The target is a glutamyl-tRNA amidotransferase from the Patescibacteria group, possibly just one domain of it.

Target sequence: MISETIQKQIHQAMKAKASLRLETLKMLSTALTNAEIAKKRVKLTEEEEIKVVKSEAKKRKDAIELYKKGEALDKAKKEELELKILEEYLPEEMAESELEKIVTETIQETGTNSIADMGKVMGAVMAKVAGKADGGRVSEIVKKKLR

Starting antibody Fv, heavy chain (HC) and light chain (LC), each numbered sequentially: VH: EVQLQESGPSLVKPSQTLSLTCSVTGDSIEKNDWSWIRKFPGNKLEYMGYIFDDGHTYYHPSLKSRISITRDTSKNQHYLQLSSVTTEDTATYYCANQWRDYWGEGTLVTVSA VL: DIVLTQSPATLSVTPGDSVSLSCRASQSVENVLHWYQQKSHESPRLLIKYAKIRASGIPSRFSGSGSGTDFTLSINSVETEDFGMYFCQQTWEPPYTFGGGTKLEIK

The predicted pose of the binder on its target:
Amino acid sequence: MISETIQKQIHQAMKAKASLRLETLKMLSTALTNAEIAKKRVKLTEEEEIKVVKSEAKKRKDAIELYKKGEALDKAKKEELELKILEEYLPEEMAESELEKIVTETIQETGTNSIADMGKVMGAVMAKVAGKADGGRVSEIVKKKLR
Amino acid sequence: EVQLQESGPSLVKPSQTLSLTCSVTGDSIEKNDWSWIRKFPGNKLEYMGYIFDDGHTYYHPSLKSRISITRDTSKNQHYLQLSSVTTEDTATYYCANQWRDYWGEGTLVTVSA
Amino acid sequence: DIVLTQSPATLSVTPGDSVSLSCRASQSVENVLHWYQQKSHESPRLLIKYAKIRASGIPSRFSGSGSGTDFTLSINSVETEDFGMYFCQQTWEPPYTFGGGTKLEIK
Repeated sequence: MISETIQKQIHQAMKAKASLRLETLKMLSTALTNAEIAKKRVKLTEEEEIKVVKSEAKKRKDAIELYKKGEALDKAKKEELELKILEEYLPEEMAESELEKIVTETIQETGTNSIADMGKVMGAVMAKVAGKADGGRVSEIVKKKLR
Repeated sequence: EVQLQESGPSLVKPSQTLSLTCSVTGDSIEKNDWSWIRKFPGNKLEYMGYIFDDGHTYYHPSLKSRISITRDTSKNQHYLQLSSVTTEDTATYYCANQWRDYWGEGTLVTVSA
Repeated sequence: DIVLTQSPATLSVTPGDSVSLSCRASQSVENVLHWYQQKSHESPRLLIKYAKIRASGIPSRFSGSGSGTDFTLSINSVETEDFGMYFCQQTWEPPYTFGGGTKLEIK
């Protein structure tokens, strides 16, 4: 899906003279192509594309941390802007505070209070989050609340 | 990327203790629950038990007298011990996480005189 | 223990066919029912979690439906890589249990 639209978005950034966006999208396009080549030129699944975007985003997050530590604030700012562009391609994820609220409410609704009830709570929460929170992330919060 | 790898003997004699290690890379074992699952000849799967991130364990009632699941957080490993094995314990053994999609490659253990 | 009964035991199909695999629980597990694929000499691969949620990297031809006691895994237009064993699992209540499996094989 990203690979189907990214060339159009590169052209749009070029026409708009959005140089940072253009450079960022070109780097993302190269990363997607390299991942396809590593799979012997098999087209990436939507989820494999998201993994590539997440990997590129992590590189920027790590760089921001190092530049801020070394007081290279202009470089940190550039990385932050690139990160923001990459995040446009990631599915929205539920904020931790919202997820904790859902978990707390679900535990109250189900009357559960034991780690043995974890499956019951997980089922109810996963239905409510509708794919906006990873099951591993949900399970960590549920365990904390049941203990 | 999280990877799980089972290791241990491929052959165990009846009445001995089967000991397997699950080595985890890419995540910390103290933040996750870890399970042991086995597949018998004939494609029957059995959930053996798990160890929670706080060290508490749950064991299948049919195995409770023979099974132990432990961990060593400094090695990022968890362990299965199954005592007093018989030929009926011949299976492929997997480590996994029941709340995430983490499965080891599995290791075949044959119990034979 | 919650018993999961899978049917049919074997399903023989031609690539391109659409199929449905059944899993029935002896008591309600609400939505806490998961589907796995296992090919020869491989570990189980999660396909569907919580009855209906497709796992990461799973093709859209796989879908799950049902709740309570009756669950269905559907494969729309079976591909050659889909042949193998399919298991359902409940994690609603310990001890967690698996179904007996359905073998999907080429006709």

Every structure and binding effect described here is predicted by computation, not measured.

The first mutant, HC Asp33→Arg, is predicted to impair binding severely. In the starting design, this CDR-H1 aspartate lies against the target's Lys143 and forms a salt bridge with it. Arginine removes the bridge and brings a positive charge toward the lysine, a likely cause of the loss, although the mutant cannot be placed reliably on the target. The starting design remains the running best.

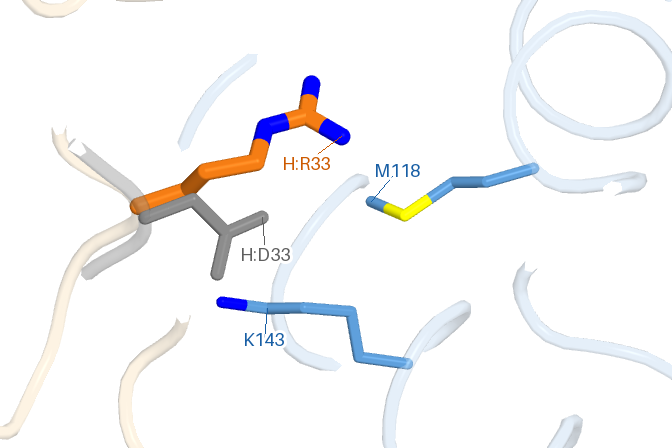
HC Asp33→Arg laid onto the earlier pose near target Met118 and Lys143, with the old side chain gray, the new one orange and target residues blue. Only one of the repeated predictions is pictured each time, with dashes for its possible hydrogen bonds; the text goes by what most predictions agree on, which may be fewer bonds.

With HC Asp33→Trp, predicted affinity is lower, and the binding geometry is again uncertain. Tryptophan is bulky and neutral, so it cannot supply the charge pairing with target Lys143. Taken together, the two replacements suggest that losing the acid is costly and reversing its charge costlier still.

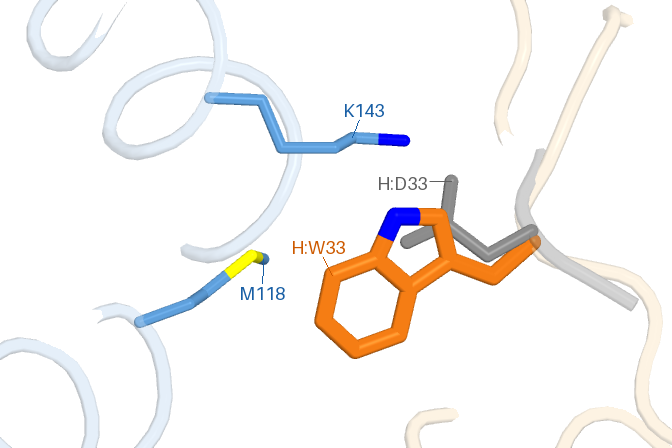
HC Asp33→Trp laid onto the earlier pose, with target Met118 and Lys143.

LC Pro94→Met gives a predicted loss. The proline, in CDR-L3, only grazes target Ala116, and the mutant has no dependable modelled position. So faint a contact explains little, but proline restricts the backbone and may hold the loop in a useful shape that flexible methionine does not maintain.

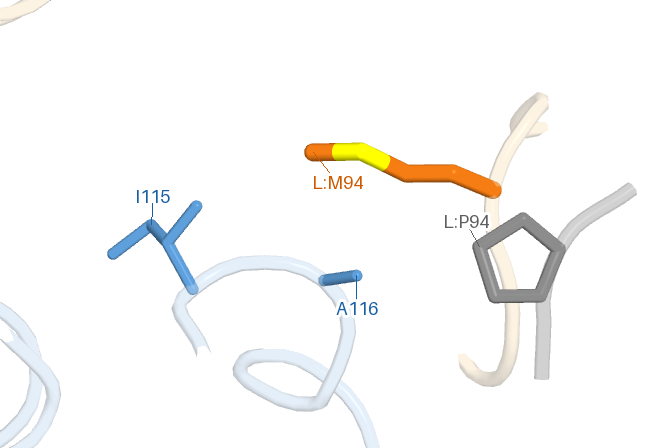
LC Pro94→Met, with target Ile115 and Ala116.

The modelled interaction gets weaker with LC Ala55→Thr. This CDR-L2 alanine makes only a glancing contact with target Glu47. Threonine adds a branch and a hydroxyl group, but the mutant's placement is uncertain and the contacts do not account for the loss.

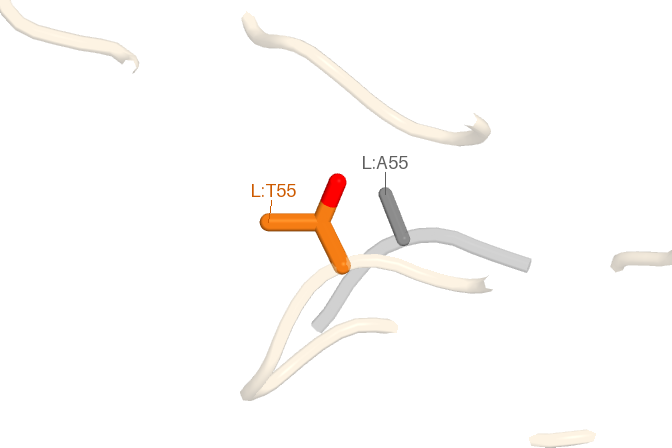
LC Ala55→Thr, with no target residue close enough to be drawn.

LC Lys49→Arg is predicted to diminish binding sharply. The lysine is a framework residue just before CDR-L2 that brushes target Gly135, and with arginine no reliable arrangement of the complex emerges. Since the charge is preserved, the broader guanidinium group may be hard to accommodate, though the marginal original contact does not explain so large an effect.

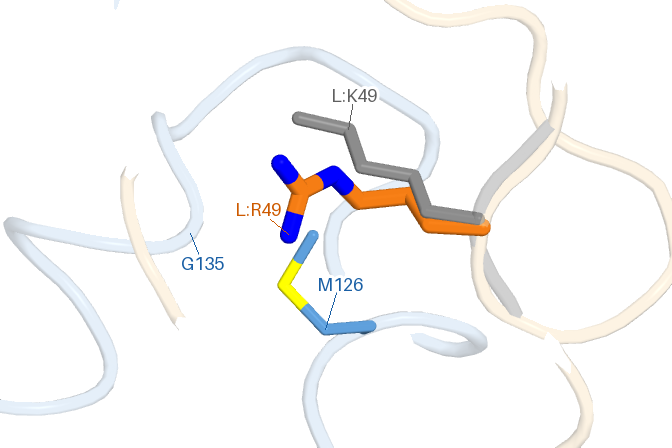
LC Lys49→Arg laid onto the earlier pose, with target Met126 and Gly135.

Next door, LC Tyr50→Arg brings a large predicted loss. The CDR-L2 tyrosine rests on target Met122, Gly123 and Met126, where the glycine leaves room for a flat ring to approach the helix between the methionines. The mutant's geometry is uncertain, but a flexible, charged side chain is probably a poor cover for this nonpolar patch.

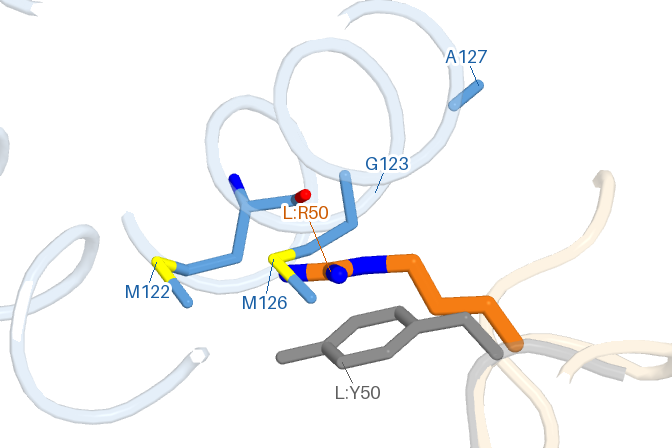
LC Tyr50→Arg laid onto the earlier pose, with target Met122, Gly123, Met126 and Ala127.

Predicted affinity is much lower for HC Arg100→Lys. The CDR-H3 arginine sits against target Gly136 and forms a salt bridge with Glu140, whereas the lysine mutant cannot be positioned with confidence. Positive charge alone appears insufficient: arginine's reach and its flat group of hydrogen-bond donors probably matter too.

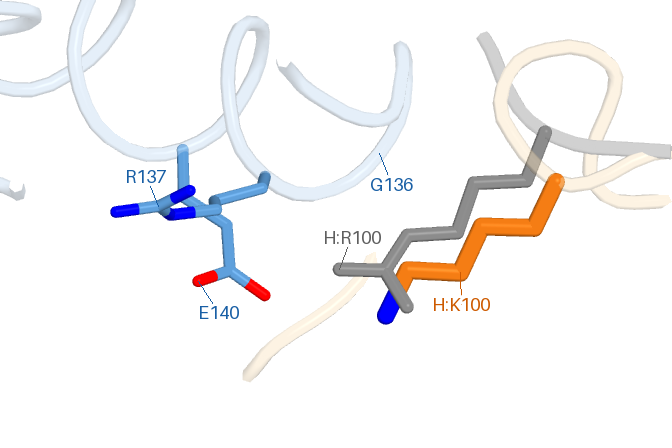
HC Arg100→Lys laid onto the earlier pose, with target Gly136, Arg137 and Glu140.

HC Asn32→Gln leaves predicted binding about the same. The CDR-H1 asparagine just reaches target Lys143, while the longer glutamine hydrogen-bonds to Glu140. The binder also shifts, so that HC Arg100 trades its salt bridge with target Glu140 for one with Asp134, and LC Val32 loses contact with target Gly119. These changes seem to cancel, and the starting design is still the running best.

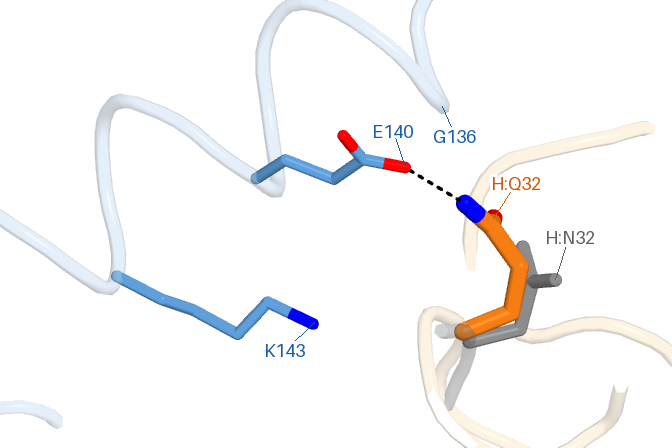
HC Asn32→Gln with the old binder laid onto the new pose, showing target Gly136, Glu140 and Lys143.

HC Phe52→Ile is predicted to improve binding. In CDR-H2, the phenylalanine contacts both Ile115 and Lys143 of the target, and isoleucine keeps only the hydrophobic contact with Ile115. Elsewhere, the backbone of HC Lys31 gains a hydrogen bond to target Lys143, while HC Asp54 loses its close packing against target Arg147. A smaller aliphatic side chain may fit beside Ile115 more comfortably than the ring. This mutant becomes the running best.

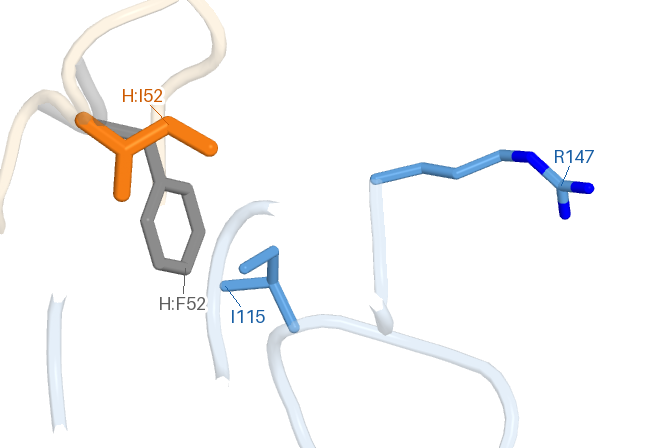
HC Phe52→Ile with the old binder laid onto the new pose, showing target Ile115 and Arg147.

Adding LC Ile53→Met produces a predicted gain. The CDR-L2 isoleucine hardly reaches target Met126, but methionine settles against it. The longer, unbranched side chain plausibly extends the nonpolar cover that LC Tyr50 gives this helix. The running best now carries both HC Ile52 and LC Met53.

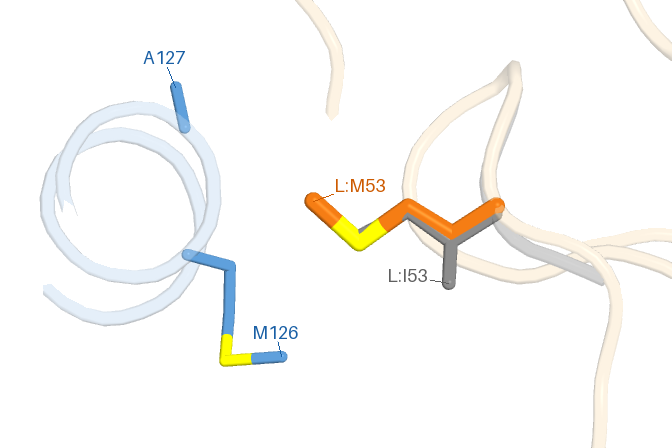
LC Ile53→Met with the old binder laid onto the new pose, showing target Met126 and Ala127.

With HC Ile52→Leu, predicted affinity is essentially unchanged. Leucine keeps the contact with target Ile115 and also reaches Lys143. However, the backbone hydrogen bond from HC Lys31 to that lysine disappears, as do two nonpolar contacts present in the running best, HC Tyr50 with target Ile115 and LC Pro94 with target Ala116. Either aliphatic isomer appears to suit the site, and isoleucine is retained.

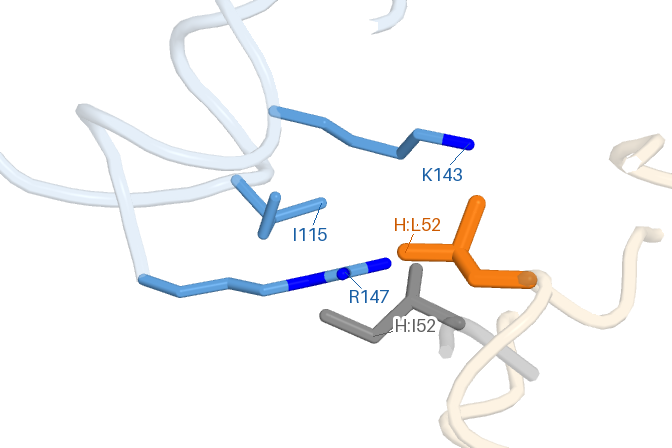
HC Ile52→Leu, with target Ile115, Lys143 and Arg147.

The modelled interaction gets far weaker with HC Arg100→Gln. In the running best, the arginine hydrogen-bonds to the backbone of target Gly136, lies against Gly136 and Glu140, and forms the salt bridge with Glu140. The shorter, neutral glutamine makes no lasting contact. The binder moves, bringing HC Asp53 close to the like charge of target Glu140, and both the HC Lys31 hydrogen bond and the LC Pro94 contact are lost. Along with the lysine result, this suggests that the site needs arginine's shape and charge together.

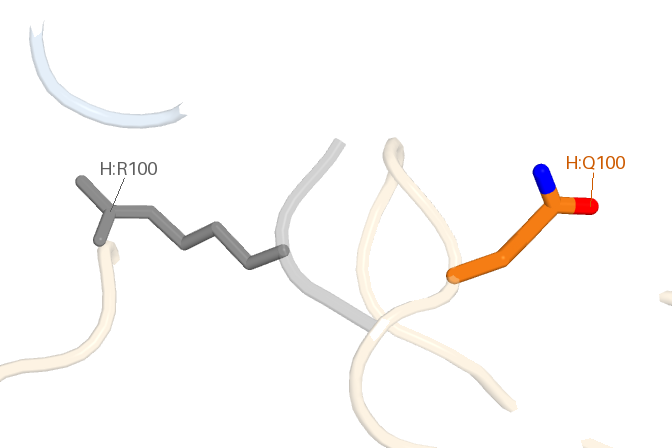
HC Arg100→Gln with the old binder laid onto the new pose and no target residue close enough to be drawn.

LC Ala55→Arg makes no appreciable difference to predicted binding. Neither the alanine in the running best nor the arginine touches the target consistently. Because this large side chain is tolerated, bulk alone is unlikely to explain the earlier threonine result, although that mutant was made from a different design. Alanine stays.

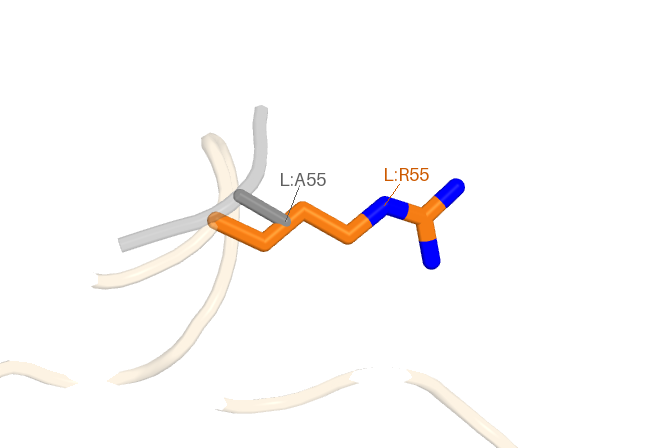
LC Ala55→Arg, with no target residue close enough to be drawn.

LC Tyr50→Gly is predicted to impair binding greatly. Removing the ring abolishes this position's contacts with target Met122, Gly123 and Met126, and the binder shifts. HC Ile52 now meets target Met118, HC His56 meets Ile115, and HC Trp99 meets Gly135. Meanwhile, HC Tyr50 leaves target Ile115, and the hydrogen bonds from HC Lys31 to Lys143 and from HC Arg100 to Gly136 break. The new contacts evidently do not compensate. As with arginine at this position, the likely problem is the missing aromatic face on the methionine patch.

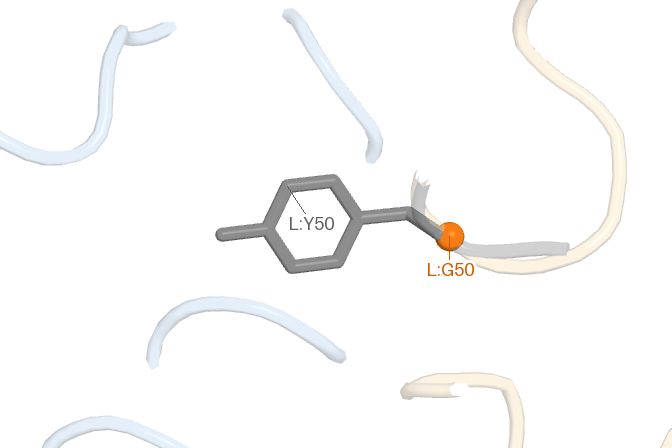
LC Tyr50→Gly with the old binder laid onto the new pose and no target residue close enough to be drawn.

HC Asp101→Phe is predicted to boost binding. Neither side chain at this CDR-H3 position makes a persistent contact with the target, and the HC Lys31 backbone hydrogen bond to target Lys143 is lost, so the contacts do not explain the gain. Exchanging an acid for an aromatic ring might help set the loop that carries HC Trp99 and Arg100, but that is conjecture. The replacement is carried forward.

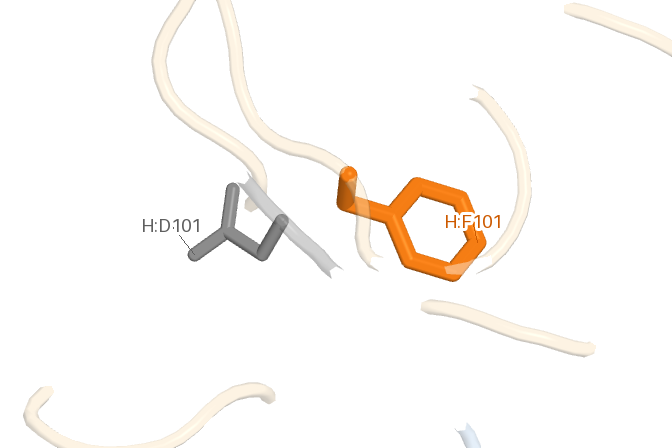
HC Asp101→Phe, with no target residue close enough to be drawn.

The best design overall combines HC Phe52→Ile, LC Ile53→Met and HC Asp101→Phe. It is predicted to bind far better than the starting design, with a confidently modelled interface.

Final sequences: VH: EVQLQESGPSLVKPSQTLSLTCSVTGDSIEKNDWSWIRKFPGNKLEYMGYIIDDGHTYYHPSLKSRISITRDTSKNQHYLQLSSVTTEDTATYYCANQWRFYWGEGTLVTVSA VL: DIVLTQSPATLSVTPGDSVSLSCRASQSVENVLHWYQQKSHESPRLLIKYAKMRASGIPSRFSGSGSGTDFTLSINSVETEDFGMYFCQQTWEPPYTFGGGTKLEIK

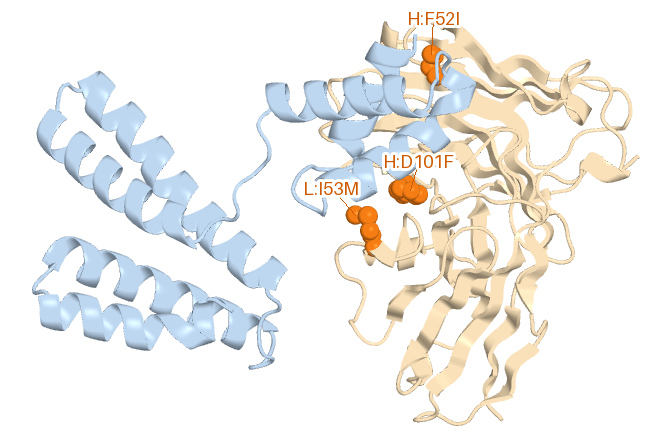
The whole final complex, with the target pale blue, the binder pale orange and the side chains that differ from the start as orange spheres.

Against this target, the predictions favor nonpolar cover over the helix running from Ile115 to Met126. They favor a medium-sized aliphatic residue at HC 52 beside target Ile115, the ring of LC Tyr50 over Met122, Gly123 and Met126, and methionine at LC 53 reaching Met126. HC Trp99 also spans target Met118, Gly119, Met122 and Ser139, while HC Tyr50 and LC Asn31, Val32 and Trp92 line the same helix, though none of these five was varied.

On the neighboring helix and the chain end, the predictions favor matched charges. HC Asp33 pairs with target Lys143, and HC Arg100 pairs with Glu140 while hydrogen-bonding to the Gly136 backbone. The untested HC Asp53 and Asp54 add salt bridges to the basic patch of Lys143 and Arg147. Phenylalanine is preferred to aspartate at HC 101, for reasons that remain unclear.

The changes to avoid are a basic or bulky neutral residue at HC 33, loss of the ring at LC 50, and lysine or glutamine at HC 100. Positions with little target contact also deserve caution, since arginine at LC 49, threonine at LC 55 and methionine at LC 94 each lower predicted affinity.